# Side-chain swaps in a nanobody against a bacterial PEGA domain-containing protein

Target, a PEGA domain-containing protein: MHHLHRFIFFSVAMVLAATSCSHVTFAPKSRQGLMLLAIPPSAQVYVDHRYWGTGIELERIPRLLPIGRHELLIVTPDHYPYYSTFTLKAHELLRRRPGLVRISEK

Starting nanobody, numbered sequentially rather than by an antibody scheme: QVQLVESGGGLVQAGGSLRLSCAASGFISSFAAYGWYRQAPGKEREFVAAILRIGSITYYADSVKGRFTISRDNAKNTVYLQMNSLKPEDTAVYYCAVDNRKGNMRFEDFDYWGQGTQVTVSS

Co-folded model of the target and the binder:
């Protein structure tokens, strides 16, 4: 189980050195993402089967994702699990305010 | 379509142990929840335990905490319920269930249910 996939700017600079077009042919195109709002601080958040972190770590912080469909799971000890799907368009920052429901003691 | 087959029920003396198994087949989302429920004669079906297919988060009814343990084997699409320190009030038909619906998973109604396995605890 490992945790981090970081794309940092370094990976592409060495691709080509053409005469007139010394262009880096590519840049990563993940310019869209998800920002979670109003989630419990202790919540554990999963996106696309990967652990993202806790509510404190993720609250109001954009996280980049590829274009297309994604799955969101939010779990806490004192709320019912919350499952959702969403689809990201290019350059979209999607804001989500999941309405988690506390587990009733009876 | 999902099919669920419970096994491992039977007759046991109070204080004893049983292990229930539930084999699931068909398409099951990686974010699905497995659940165990029970229903005694003349009573409403009640939640016993739940586990998500991802992570290690478990949920238990207060009446079984410390005595029952839910676990899973995702490679076999199988969920287990280890029942220890059994009491006569644990006598019921135990049902396996799966849910991957969107929204809050309230453990009140799951998408798919097994046919149940009888557990009888004698004094």
């Amino acid at each position: 189980m490992h945790h981090l996939h970081r794309f940092i700017f370094f990976s592409v600079a060495m691709v080509l050195a053409a005469t007139s077009c010394s262009h880096v042919t590519f840049a990563p195109k993940s310019r869209q993402g998800l920002m979670l709002l109003a989630i419990p601080p202790s919540a554990q958040v999963y996106v696309d089967h990967r652990y993202w972190g806790t509510g404190i770590e993720l609250e109001r912080i954009p996280r980049l994702l590829p274009i297309g469909r994604h799955e969101l799971l939010i779990v806490t000890p004192d709320h019912y699990p919350y499952y959702s799907t969403f689809t990201l368009k290019a350059h979209e920052l999607l804001r989500r305010r999941p309405g988690l429901v506390r587990i009733s003691e009876k | 379509q999902v099919q669920l087959v419970e096994s491992g029920g039977g007759l046991v003396q109070a204080g004893g142990s049983l292990r229930l198994s539930c084999a699931a087949s068909g398409f099951i989302s990686s974010f699905a929840a497995y659940g165990w429920y029970r229903q005694a004669p003349g009573k409403e079906r009640e939640f016993v335990a739940a586990i998500l297919r991802i992570g290690s988060i478990t949920y238990y009814a207060d009446s079984v905490k410390g005595r029952f343990t839910i676990s899973r084997d995702n490679a076999k699409n199988t969920v287990y319920l280890q029942m220890n320190s059994l009491k006569p009030e644990d006598t019921a038909v135990y049902y396996c269930a799966v849910d991957n619906r969107k929204g809050n998973m309230r453990f009140e109604d799951f998408d798919y249910w097994g046919q149940g396995t009888q557990v009888t605890v004698s004094s």

All structures and binding outcomes described here were computed, not measured.

## F31Y/R106F

Binder F31, in CDR1, lay against target Y46, H49, E71, L72, L73 and Y83, and R106, in CDR3, rested on target Y80. Swapping them for tyrosine and phenylalanine left the modelled interface about as good as before, so the starting design remained the current lead. Y31 hydrogen-bonded to the target's H49 backbone but left Y46 and L72, while F106 added target V101. Binder G103 lost its backbone bond to target Y83, and gains and losses probably cancelled.

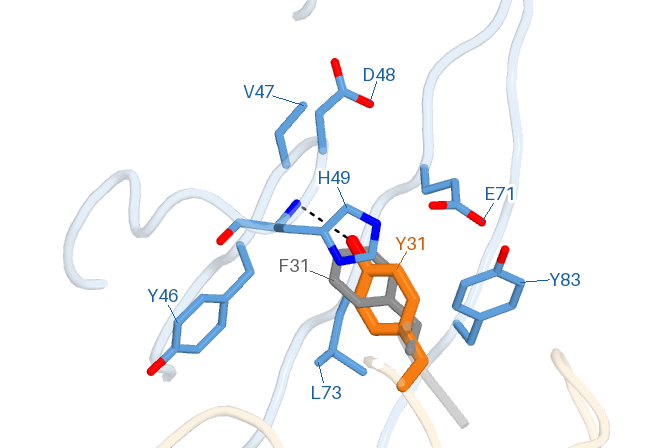
F31Y near target Y46, H49, L73 and Y83, with the old side chain gray, the new one orange and target residues blue. Only one of the repeated predictions is pictured each time, with dashes for its possible hydrogen bonds; only those that persist from model to model count as bonds in the text.

## A32I/N100R

Binder A32, in CDR1, had no stable partner, and N100, in CDR3, only grazed target Y83. The calculation favored this variant, which became the current lead. The pose shifted, I32 met target Y83, and binder R53 engaged target H49 and E71. R100 made no lasting contact, so added nonpolar bulk at position 32 is a plausible cause, though neither swap was tested alone.

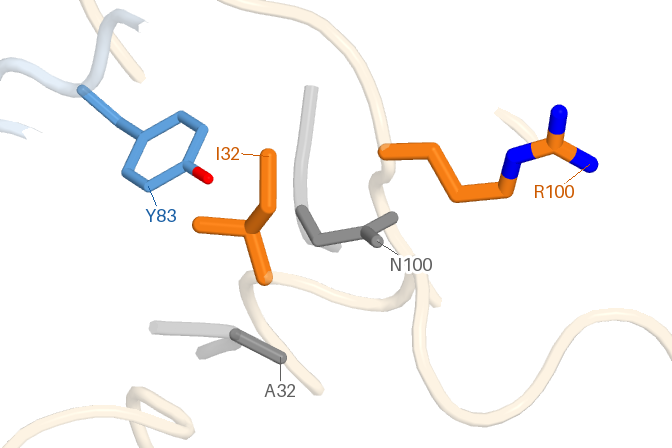
A32I/N100R shown with target Y83.

## R53Q/N104D/E108D

Binder R53, in CDR2, had a hydrogen bond to target H49 and a salt bridge to E71. In CDR3, N104 bonded to the backbone of target G99 and V101, while E108 had no regular partner. The variant was strongly disfavored and was dropped. No reliable pose emerged, so the cause is uncertain, but aspartate cannot donate hydrogen bonds as asparagine does, and glutamine cannot form a salt bridge.

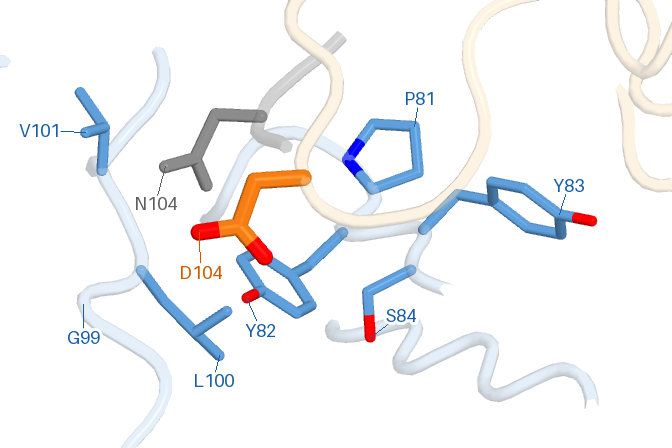
N104D laid onto the earlier design's pose, near target Y82, G99 and V101.

## I57Y

Binder I57, in CDR2, touched target Y46 and V75. With tyrosine there, the modelled interface improved, and the swap was carried forward. Y57 kept those contacts, reached target Q44, and hydrogen-bonded to Q44 and Y46. A ring tipped with a hydroxyl apparently suited this partly polar strand surface, outweighing the loss of binder R53's polar contacts.

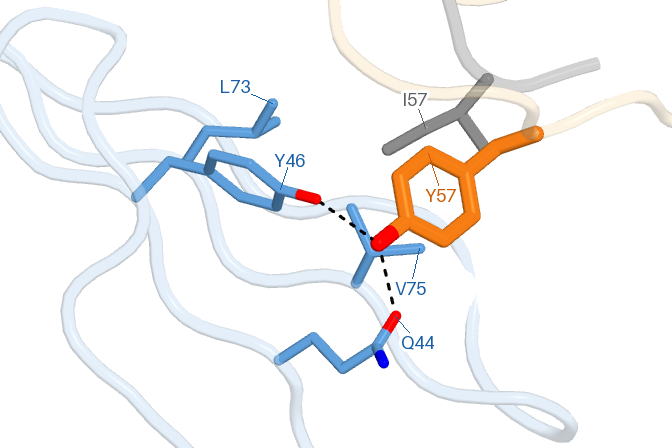
I57Y with target Q44, Y46, L73 and V75.

## Y57V/N104V

Valines replaced binder Y57, which bonded to target Q44 and Y46, and N104, which bonded to the target backbone at G99 and V101. The modelled interface deteriorated, and the current lead stood. V57 touched only target V75, while V104 exchanged hydrogen bonds for nonpolar contact with target Y80 and V101. Reduced coverage at position 57 may have contributed, as may a new approach of binder K102 to the like-charged target R69.

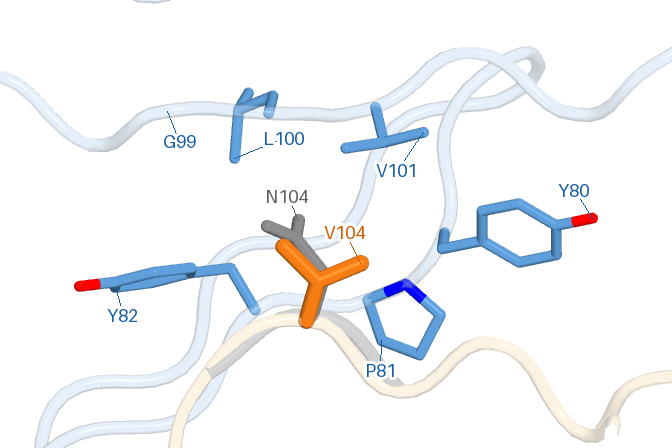
N104V with target Y80, G99 and V101.

## N104V/R106N

This variant changed binder N104, with its bonds to the target backbone, and R106, which lay along target Y80 and V101. It was disfavored by the calculation and set aside. V104 again met target Y80 and V101, but the shorter N106 reached only Y80. Binder K102 again neared target R69, and the new packing evidently did not offset the combined costs.

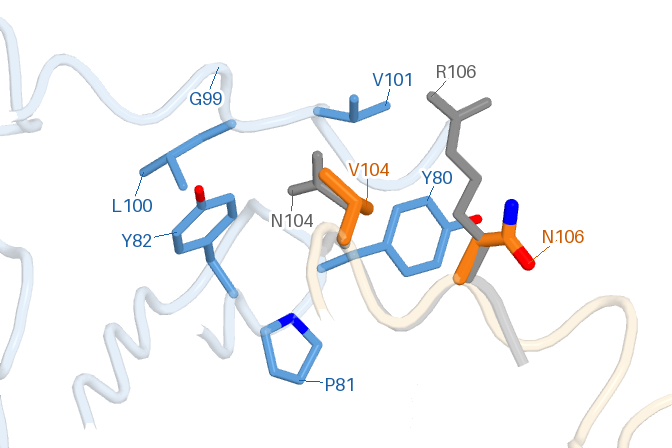
N104V/R106N with target Y80, P81, G99 and V101.

## L52F/Y59E

In the binder's CDR2, L52 contacted target L73 and P81, and Y59 covered target P81 and I103. The calculation disfavored the pair of swaps, and neither was kept. F52 retained leucine's partners, but E59 found none. The pose moved, and binder Y57 lost its hydrogen bonds. A carboxylate probably suited this nonpolar patch poorly, and the bulkier F52 may have displaced the loop.

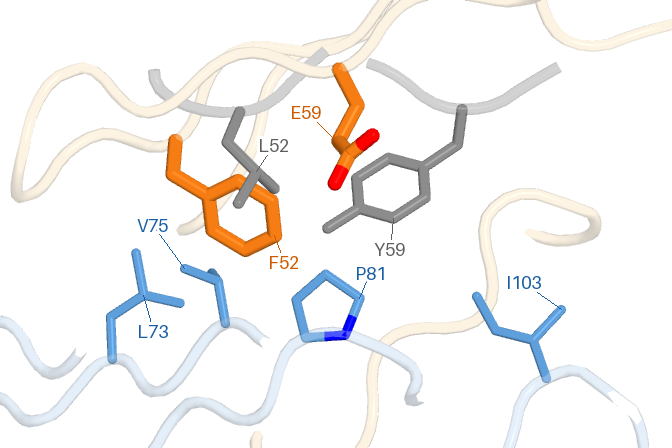
L52F/Y59E with target L73, V75, P81 and I103.

## Y59N/F107L

Binder Y59 sat against target P81 and I103, and F107, in CDR3, against target Y80 and P81. Replacing these aromatic residues made the modelled interface deteriorate sharply, leaving the current lead in place. The variant could not be positioned with confidence. Aromatic rings often stack well on proline, so removing them from around target P81 may have cost an anchor.

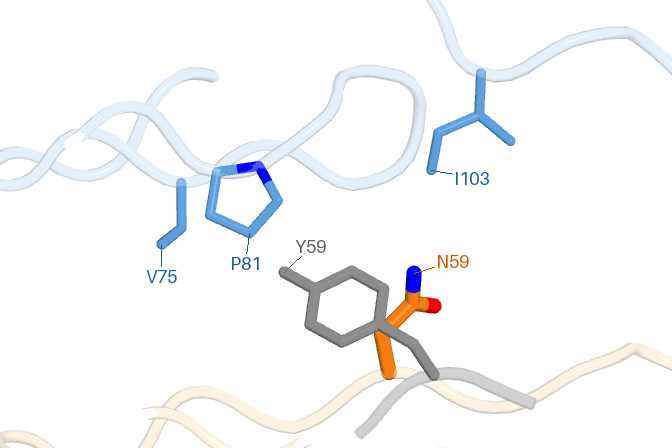
Y59N with target V75, P81 and I103.

## I54T

Binder I54, in CDR2, nestled among target Y46, H49 and L73. Threonine was heavily disfavored there and was not retained. T54 touched only target H49, binder L52 left target P81, and binder Y57 lost its bonds to target Q44 and Y46. This single swap suggests that the larger nonpolar side chain helped seat the whole loop.

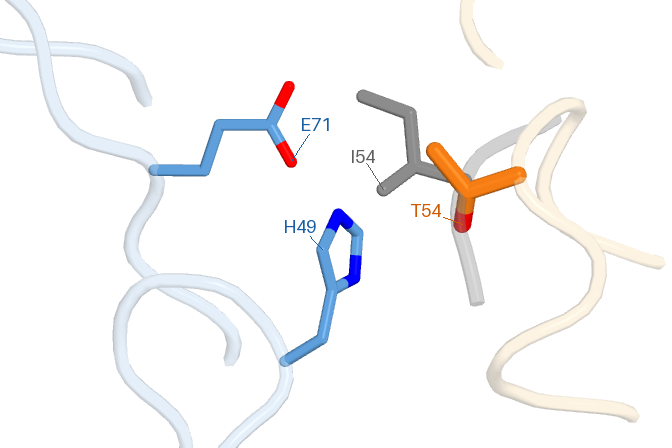
I54T near target H49 and E71, with the old binder laid onto the new pose.

## R100K/N104R

Binder R100 only brushed target Y83, whereas N104 bonded to the backbone of target G99 and V101. A large deterioration followed in the model, and the variant was discarded. K100 had no persistent partner. R104 spread over target Y82, G99 and V101, keeping the G99 bond but not the V101 bond, and binder K102 lost its bond to target T85. Arginine may have been too long for this site.

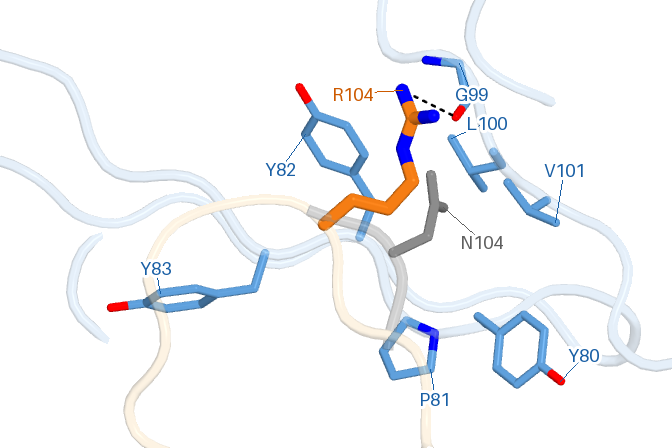
N104R with target Y82, G99 and V101.

## N104T

Here binder N104, the hydrogen-bond partner of target G99 and V101, was changed alone. The calculation strongly disfavored threonine, so asparagine stayed. T104 touched target Y80 and V101 without bonding to the backbone. The valine-containing variants had lost the same bonds at less cost, which suggests an extra penalty for placing an unpaired hydroxyl against a nonpolar surface.

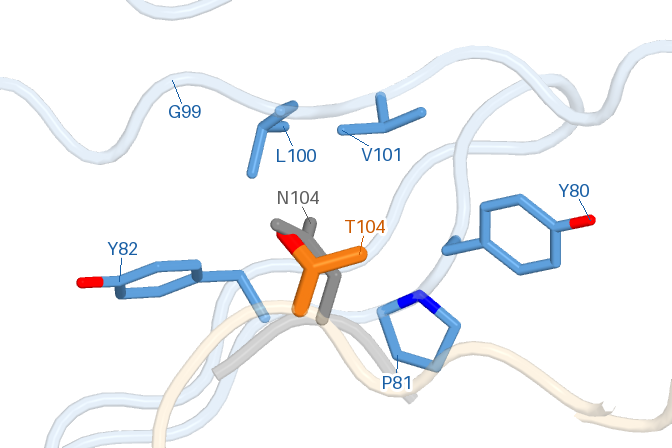
N104T with target Y80, G99 and V101.

## L52G/Y59D/G103T

Binder L52 touched target L73 and P81, Y59 touched target P81 and I103, and G103, in CDR3, paired its backbone with that of target Y83. The variant fared far worse in the calculation and was dropped. It gave no trustworthy pose. Lost nonpolar surface in CDR2 or crowding of the backbone pairing by threonine could each be responsible.

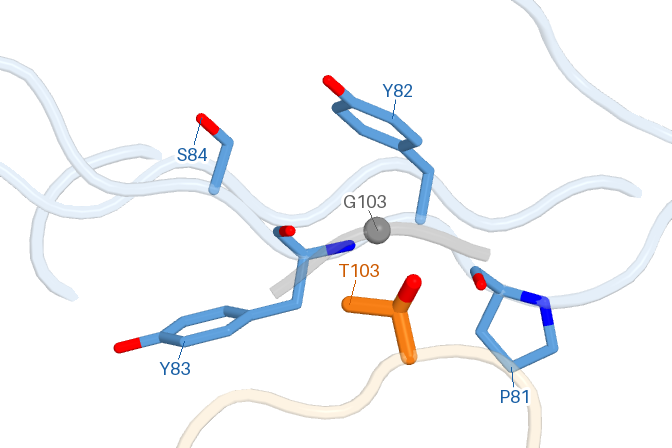
G103T laid onto the earlier design's pose, beside target P81, Y82, Y83 and S84.

## Y57D/Y59F/G103E

Binder Y57 engaged target Q44, Y46 and V75, Y59 lay on target P81 and I103, and G103 bonded to the target's Y83 backbone. These swaps were strongly disfavored, and the current lead was unchanged. With no dependable pose, the cause remained open. Aspartate removed a contacting ring, while glutamate added bulk and charge where the backbones met.

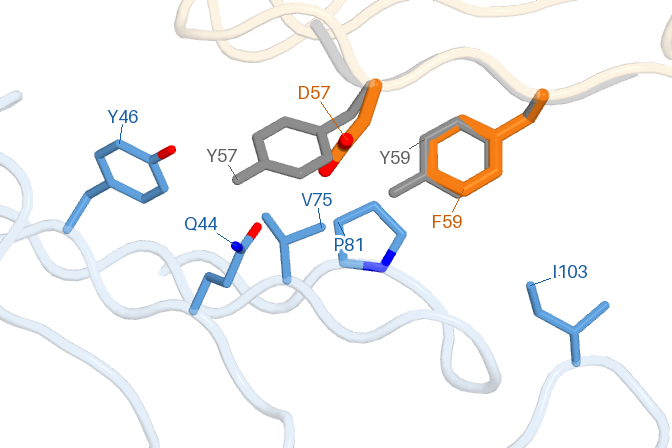
Y57D/Y59F laid onto the earlier design's pose, with target Q44, Y46, V75, P81 and I103.

## G55A/R100M/N104D

Binder G55, in CDR2, skimmed target Y46, R100 lightly touched target Y83, and N104 bonded to target G99 and V101. The modelled interface deteriorated greatly, and none of the swaps was kept. A55 still hardly reached target Y46, and M100 had no stable partner. D104 touched target V101 without hydrogen bonding, so an uncompensated negative charge near the target backbone is a likely contributor.

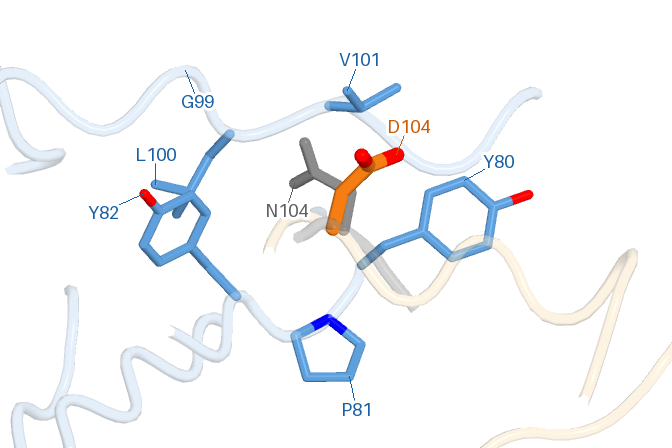
N104D with target Y80, G99 and V101.

## G55V/R101G

Binder G55 made only glancing contact with target Y46, as did binder R101, in CDR3, with target Y83. Favored by the calculation, this variant became the current lead. V55 settled against target Y46, while G101 remained marginal. Binder I54 left target Y46, and binder Y57 lost its hydrogen bonds but gained contact with target T76. Valine plausibly filled a gap, although a more flexible CDR3 may also have helped.

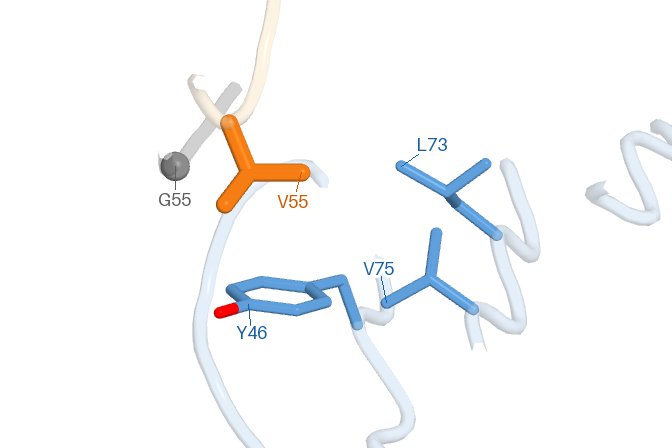
G55V with target Y46, L73 and V75.

## N104V/D109R

Binder N104 now touched target L100 and V101 while keeping its backbone bonds, and D109, also in CDR3, had no consistent partner. The calculation showed no clear preference, so the current lead was retained. V104 lay against target Y80 and V101, and R109 remained unengaged. In this background, nonpolar contact seems to have roughly repaid the lost hydrogen bonds.

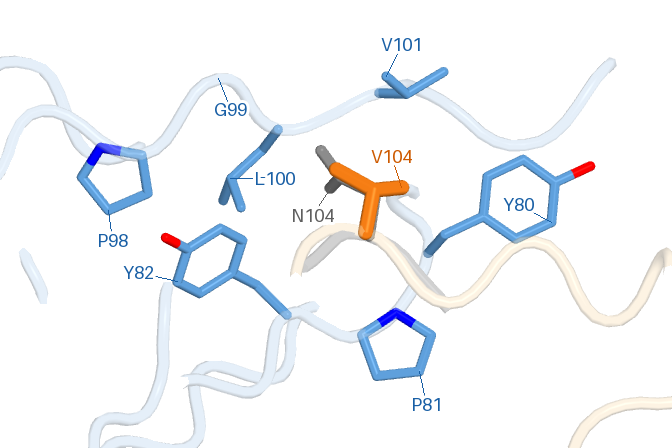
N104V with target Y80, G99, L100 and V101.

## I28T/L52I/N104V

Binder I28, in CDR1, made no lasting contact, L52 touched target L73 and P81, and N104 bonded to target G99 and V101. The modelled interface improved, and all three swaps were adopted. T28 stayed unengaged, I52 added target V75, and V104 met target Y80 and V101. Binder V55 also reached target L73, and binder Y59 bonded to the target's T76 backbone. Since earlier variants with N104V had brought no gain, a better-seated CDR2 is the likelier explanation, though no swap was isolated.

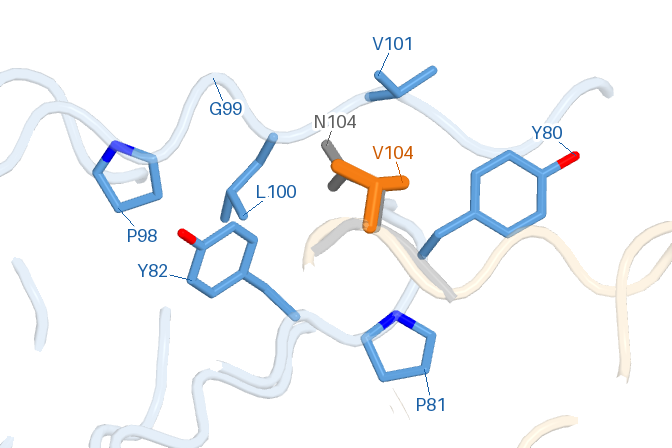
N104V with target Y80, P81, L100 and V101.

## The resulting design: I28T/A32I/L52I/G55V/I57Y/N100R/R101G/N104V

This last variant was the best overall, and the calculation favored it by a wide margin over the starting nanobody.

Final sequence: QVQLVESGGGLVQAGGSLRLSCAASGFTSSFIAYGWYRQAPGKEREFVAAIIRIVSYTYYADSVKGRFTISRDNAKNTVYLQMNSLKPEDTAVYYCAVDRGKGVMRFEDFDYWGQGTQVTVSS

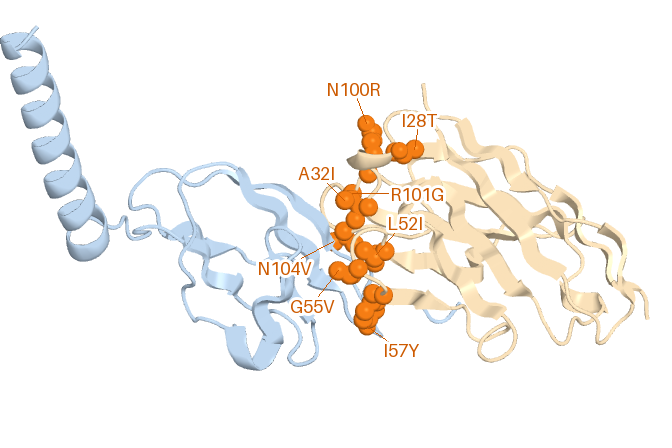
The whole final complex, with the target pale blue, the binder pale orange and side chains that differ from the start as orange spheres.

## What this target wants from a binder

The predictions favor a largely nonpolar CDR2 over target Y46, H49, L73, V75 and P81, with branched aliphatic side chains at binder positions 52, 54 and 55. They favor tyrosine at 57, beside target Q44, V75 and T76. Single swaps support I54 and Y57, whereas I52, V55 and the I32 contact with target Y83 rest on combined changes.

Around target Y80, P81 and I103, the favored designs kept the aromatic binder residues Y59 and F107, with R106 alongside. In the final model, binder G103 and M105 paired backbone to backbone with target Y83 and P81, which argues for keeping glycine at 103. Binder position 104 accepted asparagine for bonding to the target backbone or, in the later backgrounds, valine against target Y80 and V101.

The predictions argue most directly against threonine at binder position 54 or 104. From combined swaps, and so less certainly, they also discourage charge at 104, acidic residues at 57 or 59, added bulk at 103, and loss of the rings around target P81.